Side-chain substitutions in a nanobody directed at PhoB

The target was the phosphate regulon transcriptional regulatory protein PhoB from Blautia producta, possibly a single domain of it.

Target sequence: MTVYVKERKVMKGEEELILKPMEFDCLMLFIKNKNIALTREQILNELWGIQFEGETRTVDVHVARIRKKLGWQEMIRTVPRIGYRLEAEK

Starting nanobody, numbered sequentially: QVQLQESGGGLVQAGGSLRLSCAASGNTDSIFWMGWYRQAPGKEREFVAAIYISGRTRYADSVKGRFTISRDNAKNTVYLQMNSLKPEDTAVYYCASGAGSYWGQGTQVTVSS

Predicted complex (target, then binder):
Amino acid sequence: MTVYVKERKVMKGEEELILKPMEFDCLMLFIKNKNIALTREQILNELWGIQFEGETRTVDVHVARIRKKLGWQEMIRTVPRIGYRLEAEK
Amino acid sequence: QVQLQESGGGLVQAGGSLRLSCAASGNTDSIFWMGWYRQAPGKEREFVAAIYISGRTRYADSVKGRFTISRDNAKNTVYLQMNSLKPEDTAVYYCASGAGSYWGQGTQVTVSS
């Protein structure tokens, strides 16, 4: 799988995987912080901003969509009561 | 590290207009949004407007229809066009970015009646 940052494009072999803008940004946040647990609040603040009135459930929705679109159910791990971690080793 | 530099504040009569600018420099790869917050004397800092790298915008209810946020992606610069200004808009306006919660030094906007 290849991520083209400037083109904001994700390729799985020759297939382009279509992400909405905030889904792509969420993926980029995880890649930049691979193997680090990010809290839902950290993700919300980094992607939507401080004092964003949206619920942390917004984060859960975006993670679920990324997992499904990329087939990364095992790569992006839920860290119970904390948030999420991208496990990029192996 | 990201540095944010505001400009364009000043004194203006009620009903008037101002345009604020915020230039981002440094490690700007990680900026997912830029926006404006303001703080009036004796009050807590409050959200004004944000623009996301997708182009989507968000506004506080108190400024909708009067303020417009825009971005020049090539320059990593965000603008806040403030129209129909009211004395209640008087505050220090801070530029902010989500890539580590960076803040500018602030620019004073004063709206006289």
């Amino acid at each position: 799988m290849t991520v083209y940052v400037k083109e904001r494009k994700v390729m799985k072999g020759e297939e382009e995987l279509i992400l909405k803008p905030m889904e792509f940004d969420c993926l980029m946040l995880f890649i930049k912080n691979k193997n680090i647990a990010l809290t839902r609040e950290q993700i919300l603040n980094e992607l939507w901003g401080i004092q964003f009135e949206g619920e942390t459930r917004t984060v859960d929705v975006h993670v679920a969509r990324i997992r499904k679109k990329l087939g990364w159910q095992e790569m992006i791990r839920t860290v119970p009561r904390i948030g999420y971690r991208l496990e990029a080793e192996k | 590290q990201v540095q944010l530099q505001e400009s364009g504040g000043g004194l203006v009569q009620a009903g008037g207009s101002l345009r604020l600018s915020c230039a981002a420099s440094g490690n700007t790869d990680s900026i997912f949004w830029m926006g404006w917050y303001r703080q009036a004397p004796g009050k807590e800092r409050e959200f004004v407007a944000a623009i996301y790298i997708s182009g989507r915008t968000r506004y506080a209810d108190s400024v909708k229809g009067r303020f417009t946020i825009s971005r020049d992606n090539a320059k990593n610069t965000v603008y806040l066009q403030m129209n129909s200004l009211k004395p209640e808009d008087t505050a220090v306006y801070y530029c902010a970015s989500g890539a580590g919660s960076y803040w500018g030094q602030g620019t004073q906007v004063t709206v006289s009646s």

All structures and binding outcomes described here were predicted by computation, not measured.

When S30->L/F32->S/Y52->D was modeled, the complex was greatly destabilized, with no reliable pose. In the starting design, F32 in CDR1 lay against target D25, M28, L29 and L47, while Y52 in CDR2 touched target W48 and hydrogen-bonded to its backbone. Replacing both rings with small polar groups probably removed too much nonpolar surface.

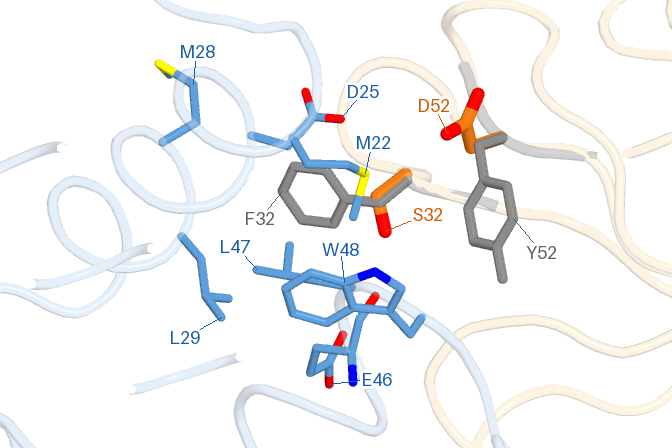
F32->S/Y52->D overlaid on the earlier pose near target M28, L29 and W48, with old side chains gray, new ones orange and target residues blue. In every panel, a dashed line is a polar contact in that particular model; the description keeps to bonds found in a majority of the models.

Our model estimated that F32->P alone sharply diminished binding and left no dependable pose. Proline could hardly span the same target patch, and it may also have distorted CDR1.

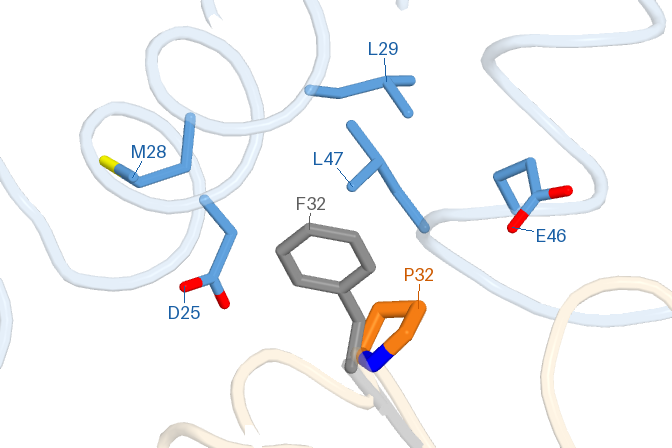
F32->P overlaid on the earlier pose near target D25, M28, L29 and L47.

In simulations, the G98->I variant was predicted to bind far less favorably than the current lead, still the starting design. This CDR3 glycine had only grazed target E46. The loss of a credible pose suggested that the loop needed glycine's small size or flexibility.

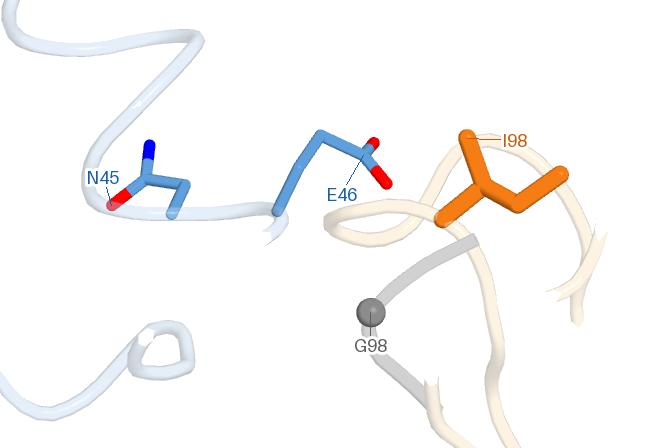
G98->I beside target N45 and E46.

Modeling F32->Y/A99->I greatly destabilized the complex, and its pose became uncertain. Tyrosine added a hydroxyl to the ring facing target M28 and L29, while isoleucine added bulk where the nanobody's A99 had brushed target E46. Either could have been responsible.

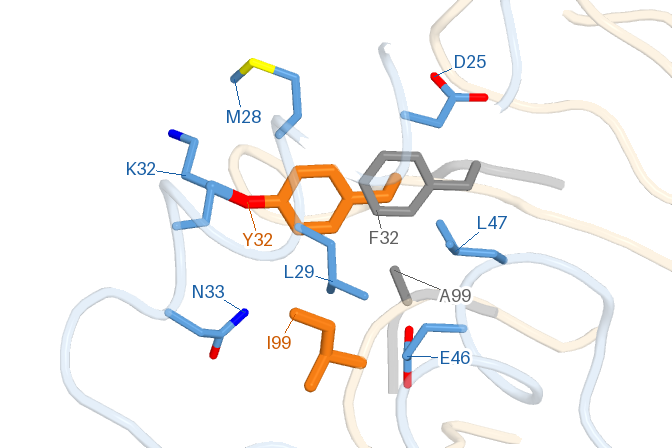
F32->Y/A99->I near target M28, L29 and E46.

Y52->F/R58->H/S101->R was estimated to diminish binding severely, leaving no reliable pose. The nanobody's Y52 and R58 had both hydrogen-bonded to the backbone of target W48, and R58 also lay against target F52. Losing both bonds may have mattered, as may placing a charge at CDR3 position 101, near the nonpolar target I50.

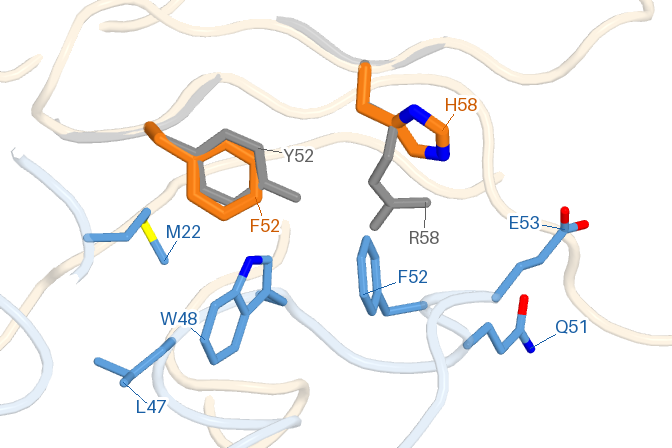
Y52->F/R58->H overlaid on the earlier pose near target W48 and F52.

In simulations, the S30->G/Y52->K/I53->M variant was predicted to bind far less favorably than the current lead and could not be placed with confidence. The nanobody's S30 and I53 had made only marginal contacts, so exchanging the ring beside target W48 for a charged chain was a plausible, though unisolated, cause.

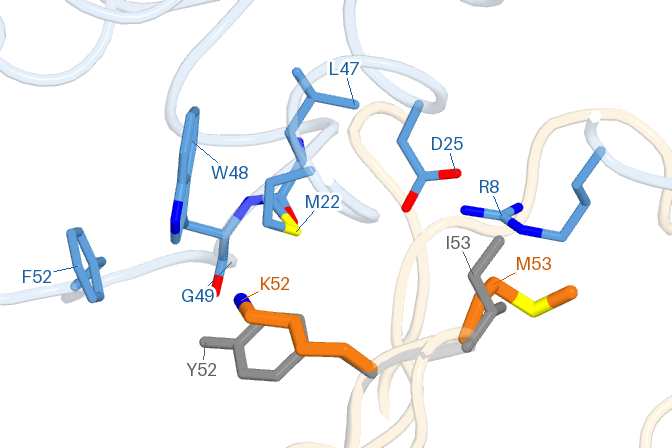
Y52->K/I53->M overlaid on the earlier pose near target R8, D25 and W48.

When Y52->F/I53->L was modeled, the complex was stabilized, and this variant became the current lead. The nanobody's F52 gave up the tyrosine hydrogen bond but rested against target L47 as well as W48. Its L53 reached target M28, whereas isoleucine had only skimmed target R8 and D25. Elsewhere, W33 gained packing against target E46 and I50, and S54 bonded to the target P21 backbone, while F32 lost target D25 and L47. Better nonpolar fit probably explained the gain. Y52->F was thus tolerable here, pointing suspicion at its earlier partners, R58->H and S101->R.

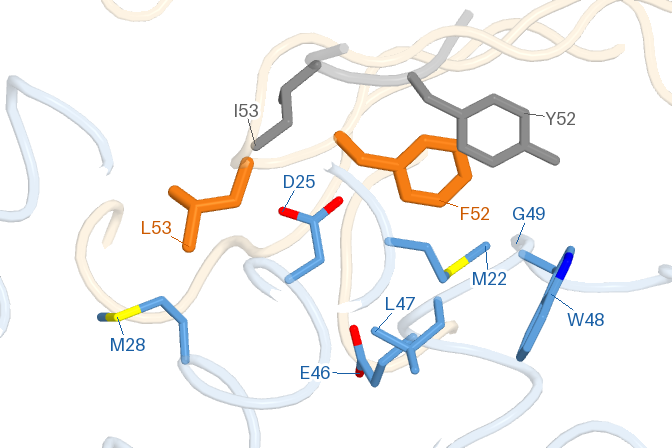
Y52->F/I53->L near target M28, L47 and W48.

Our model estimated that F32->M boosted binding, and it was carried forward. In the current lead, the ring had touched target M28, L29 and K32. Methionine kept these contacts and added target D25 and E46. A flexible nonpolar chain apparently followed this surface better than a rigid ring.

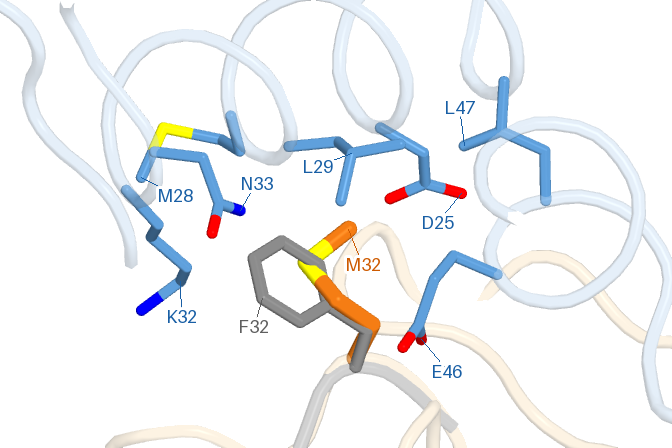
F32->M among target D25, M28, L29, K32 and E46.

In simulations, the D29->E/A99->Q/S101->L variant was predicted to bind more favorably than the current lead and replaced it. The nanobody's E29 preserved a backbone hydrogen bond to target K32. Q99 lost alanine's backbone bond to target E46 but still packed there, reached target L29 and hydrogen-bonded to target N33. L101 settled against target I50, which serine had scarcely reached. The nanobody's W33 also gained a hydrogen bond to target E46, while M32 lost contact with that residue. The new CDR3 contacts offered a likely explanation, though no substitution was tested alone.

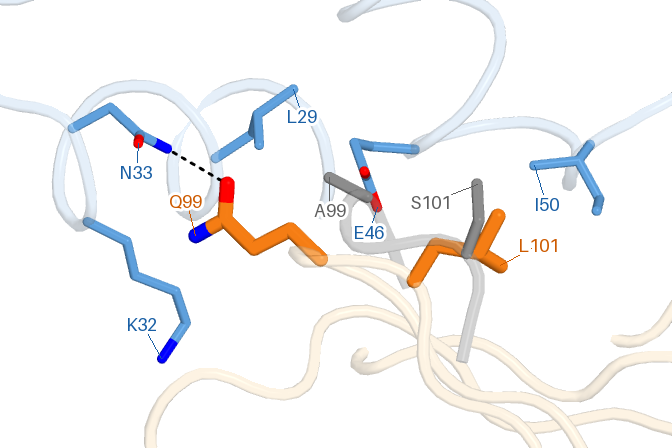
A99->Q/S101->L near target L29, N33, E46 and I50.

Modeling I31->A/G98->I/L101->F strongly destabilized the complex. I98 packed against target E46 and I50, but neither A31 nor F101 held a steady contact. The nanobody's W33 lost its hydrogen bond to target E46, and Q99 lost its contacts with target N33 and E46. As G98->I had also fared poorly alone, bulk here may have displaced more useful interactions.

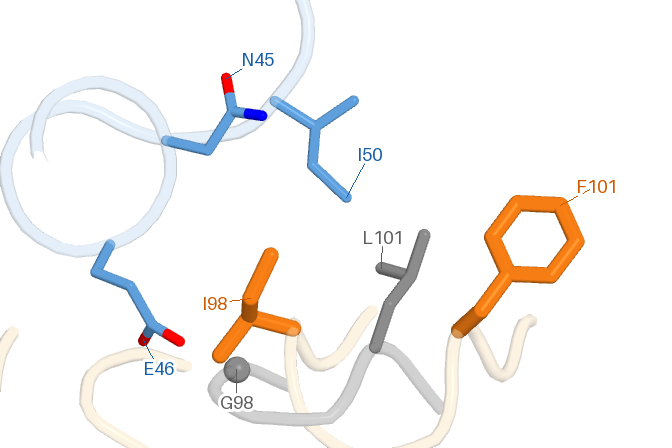
G98->I/L101->F near target N45, E46 and I50.

S54->N/G98->P was estimated to diminish binding greatly, with no credible pose. In the current lead, S54 in CDR2 touched target P21 and hydrogen-bonded to target R8 and D25, engaging the latter through both backbone and side chain. Asparagine may have crowded this network, and proline may have restricted CDR3.

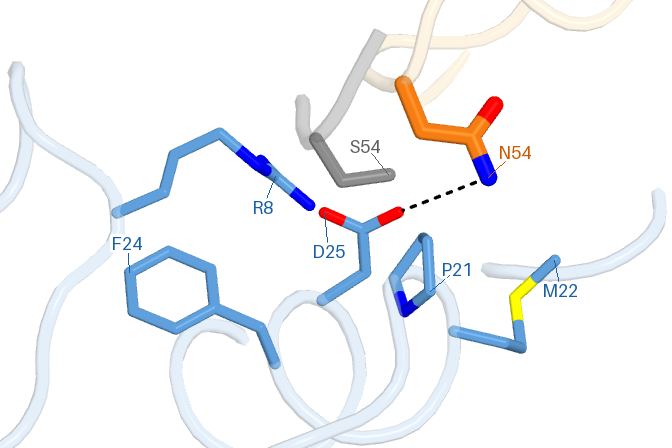
S54->N near target R8, P21 and D25.

In simulations, the L53->D/S54->A variant was predicted to bind far less favorably than the current lead. D53 formed a salt bridge with target K32, but it gave up leucine's packing on target M28 and sat near the like charge of target D25. A54 kept a backbone bond to D25 but lacked the hydroxyl, and both positions lost their bonds to target R8. The salt bridge apparently could not repay these costs.

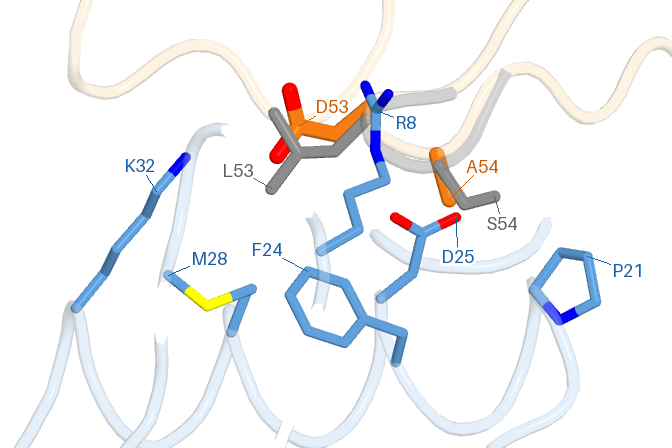
L53->D/S54->A near target R8, D25, M28 and K32.

When E29->G/R58->K/Q99->N was modeled, the complex was greatly destabilized and its pose became unreliable. Glycine may have loosened the backbone that bonded to target K32. Lysine lacked the flat guanidinium of R58, which lay against target W48 and F52, and asparagine may have been too short to reach target N33. These effects could not be separated.

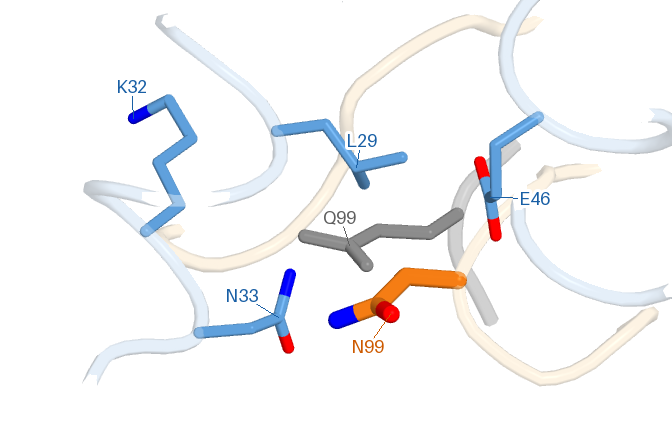
Q99->N near target L29, N33 and E46.

Our model estimated that R56->T alone sharply diminished binding, leaving no dependable pose. In the current lead, this CDR2 arginine lay along target P21 and M22, formed a salt bridge with target D25 and hydrogen-bonded to the target L47 backbone. Threonine presumably lacked both the reach and the charge required.

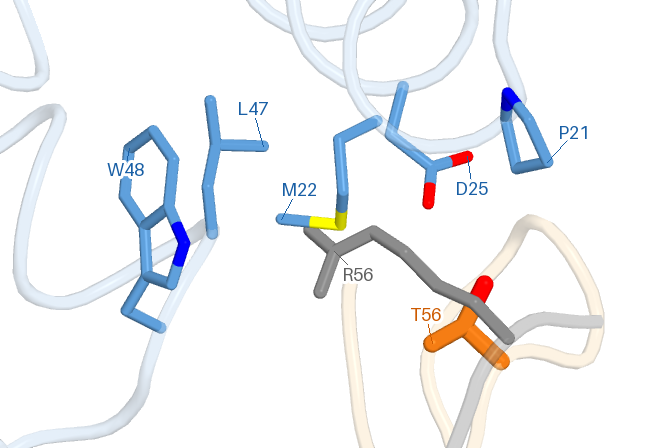
R56->T near target P21, M22, D25 and L47.

In simulations, the W33->L variant was predicted to bind far less favorably than the current lead. This CDR1 tryptophan had hydrogen-bonded to target E46 and the N45 backbone while covering target E46, G49 and I50. Leucine, smaller and without a side-chain donor, made only glancing contacts. Framework Y37 also lost its hold on target I50 and Q51, suggesting that the indole helped seat the surrounding interface.

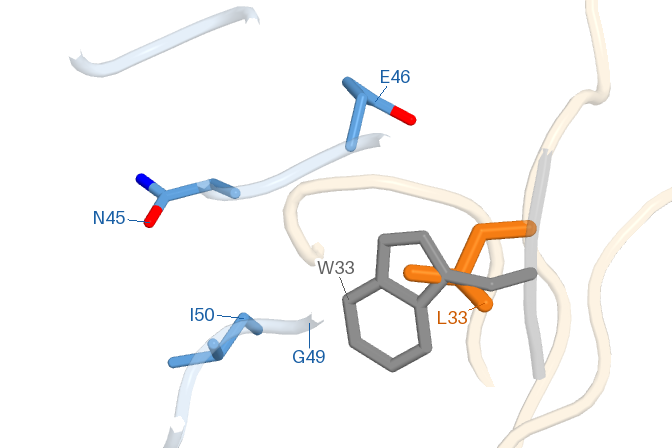
W33->L near target N45, E46, G49 and I50.

Modeling F52->H/R56->G/R58->L severely destabilized the complex, and no reliable pose remained. The variant put a more polar ring beside target L47 and W48 and removed the arginines bonded to target D25 and the W48 backbone. Given the result with R56->T, losing R56 may have been enough.

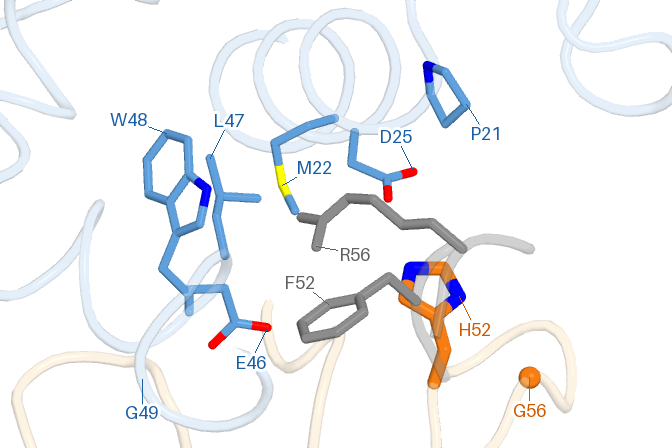
F52->H/R56->G near target D25, L47 and W48.

The best design carried D29->E/F32->M/Y52->F/I53->L/A99->Q/S101->L. It was predicted to bind far more favorably than the starting nanobody, with a confidently modeled interface.

Final sequence: QVQLQESGGGLVQAGGSLRLSCAASGNTESIMWMGWYRQAPGKEREFVAAIFLSGRTRYADSVKGRFTISRDNAKNTVYLQMNSLKPEDTAVYYCASGQGLYWGQGTQVTVSS

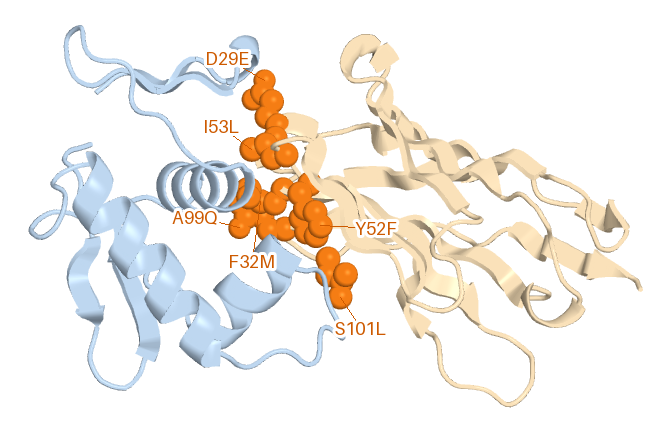
The final complex, with the target pale blue, the nanobody pale orange and side chains that differ from the start shown as orange spheres.

Against this target, the predictions favor a binder that combines nonpolar packing with well-placed polar groups. Single substitutions gave the clearest support for flexible methionine at 32 beside target L29 and K32, tryptophan at 33 against target N45, E46 and I50, arginine at 56 paired with target D25, and glycine at 98. Combined substitutions favored phenylalanine at 52 against target L47 and W48, leucines at 53 and 101 against target M28 and I50, and glutamine at 99 reaching target N33. They also supported retaining the binder's S54 and R58, while its framework Y37 and W103 completed the contact around target I50. The predictions argue against proline at 32, charged residues at 52 or 53, bulk at 98, and shortening the side chains at 33 and 56.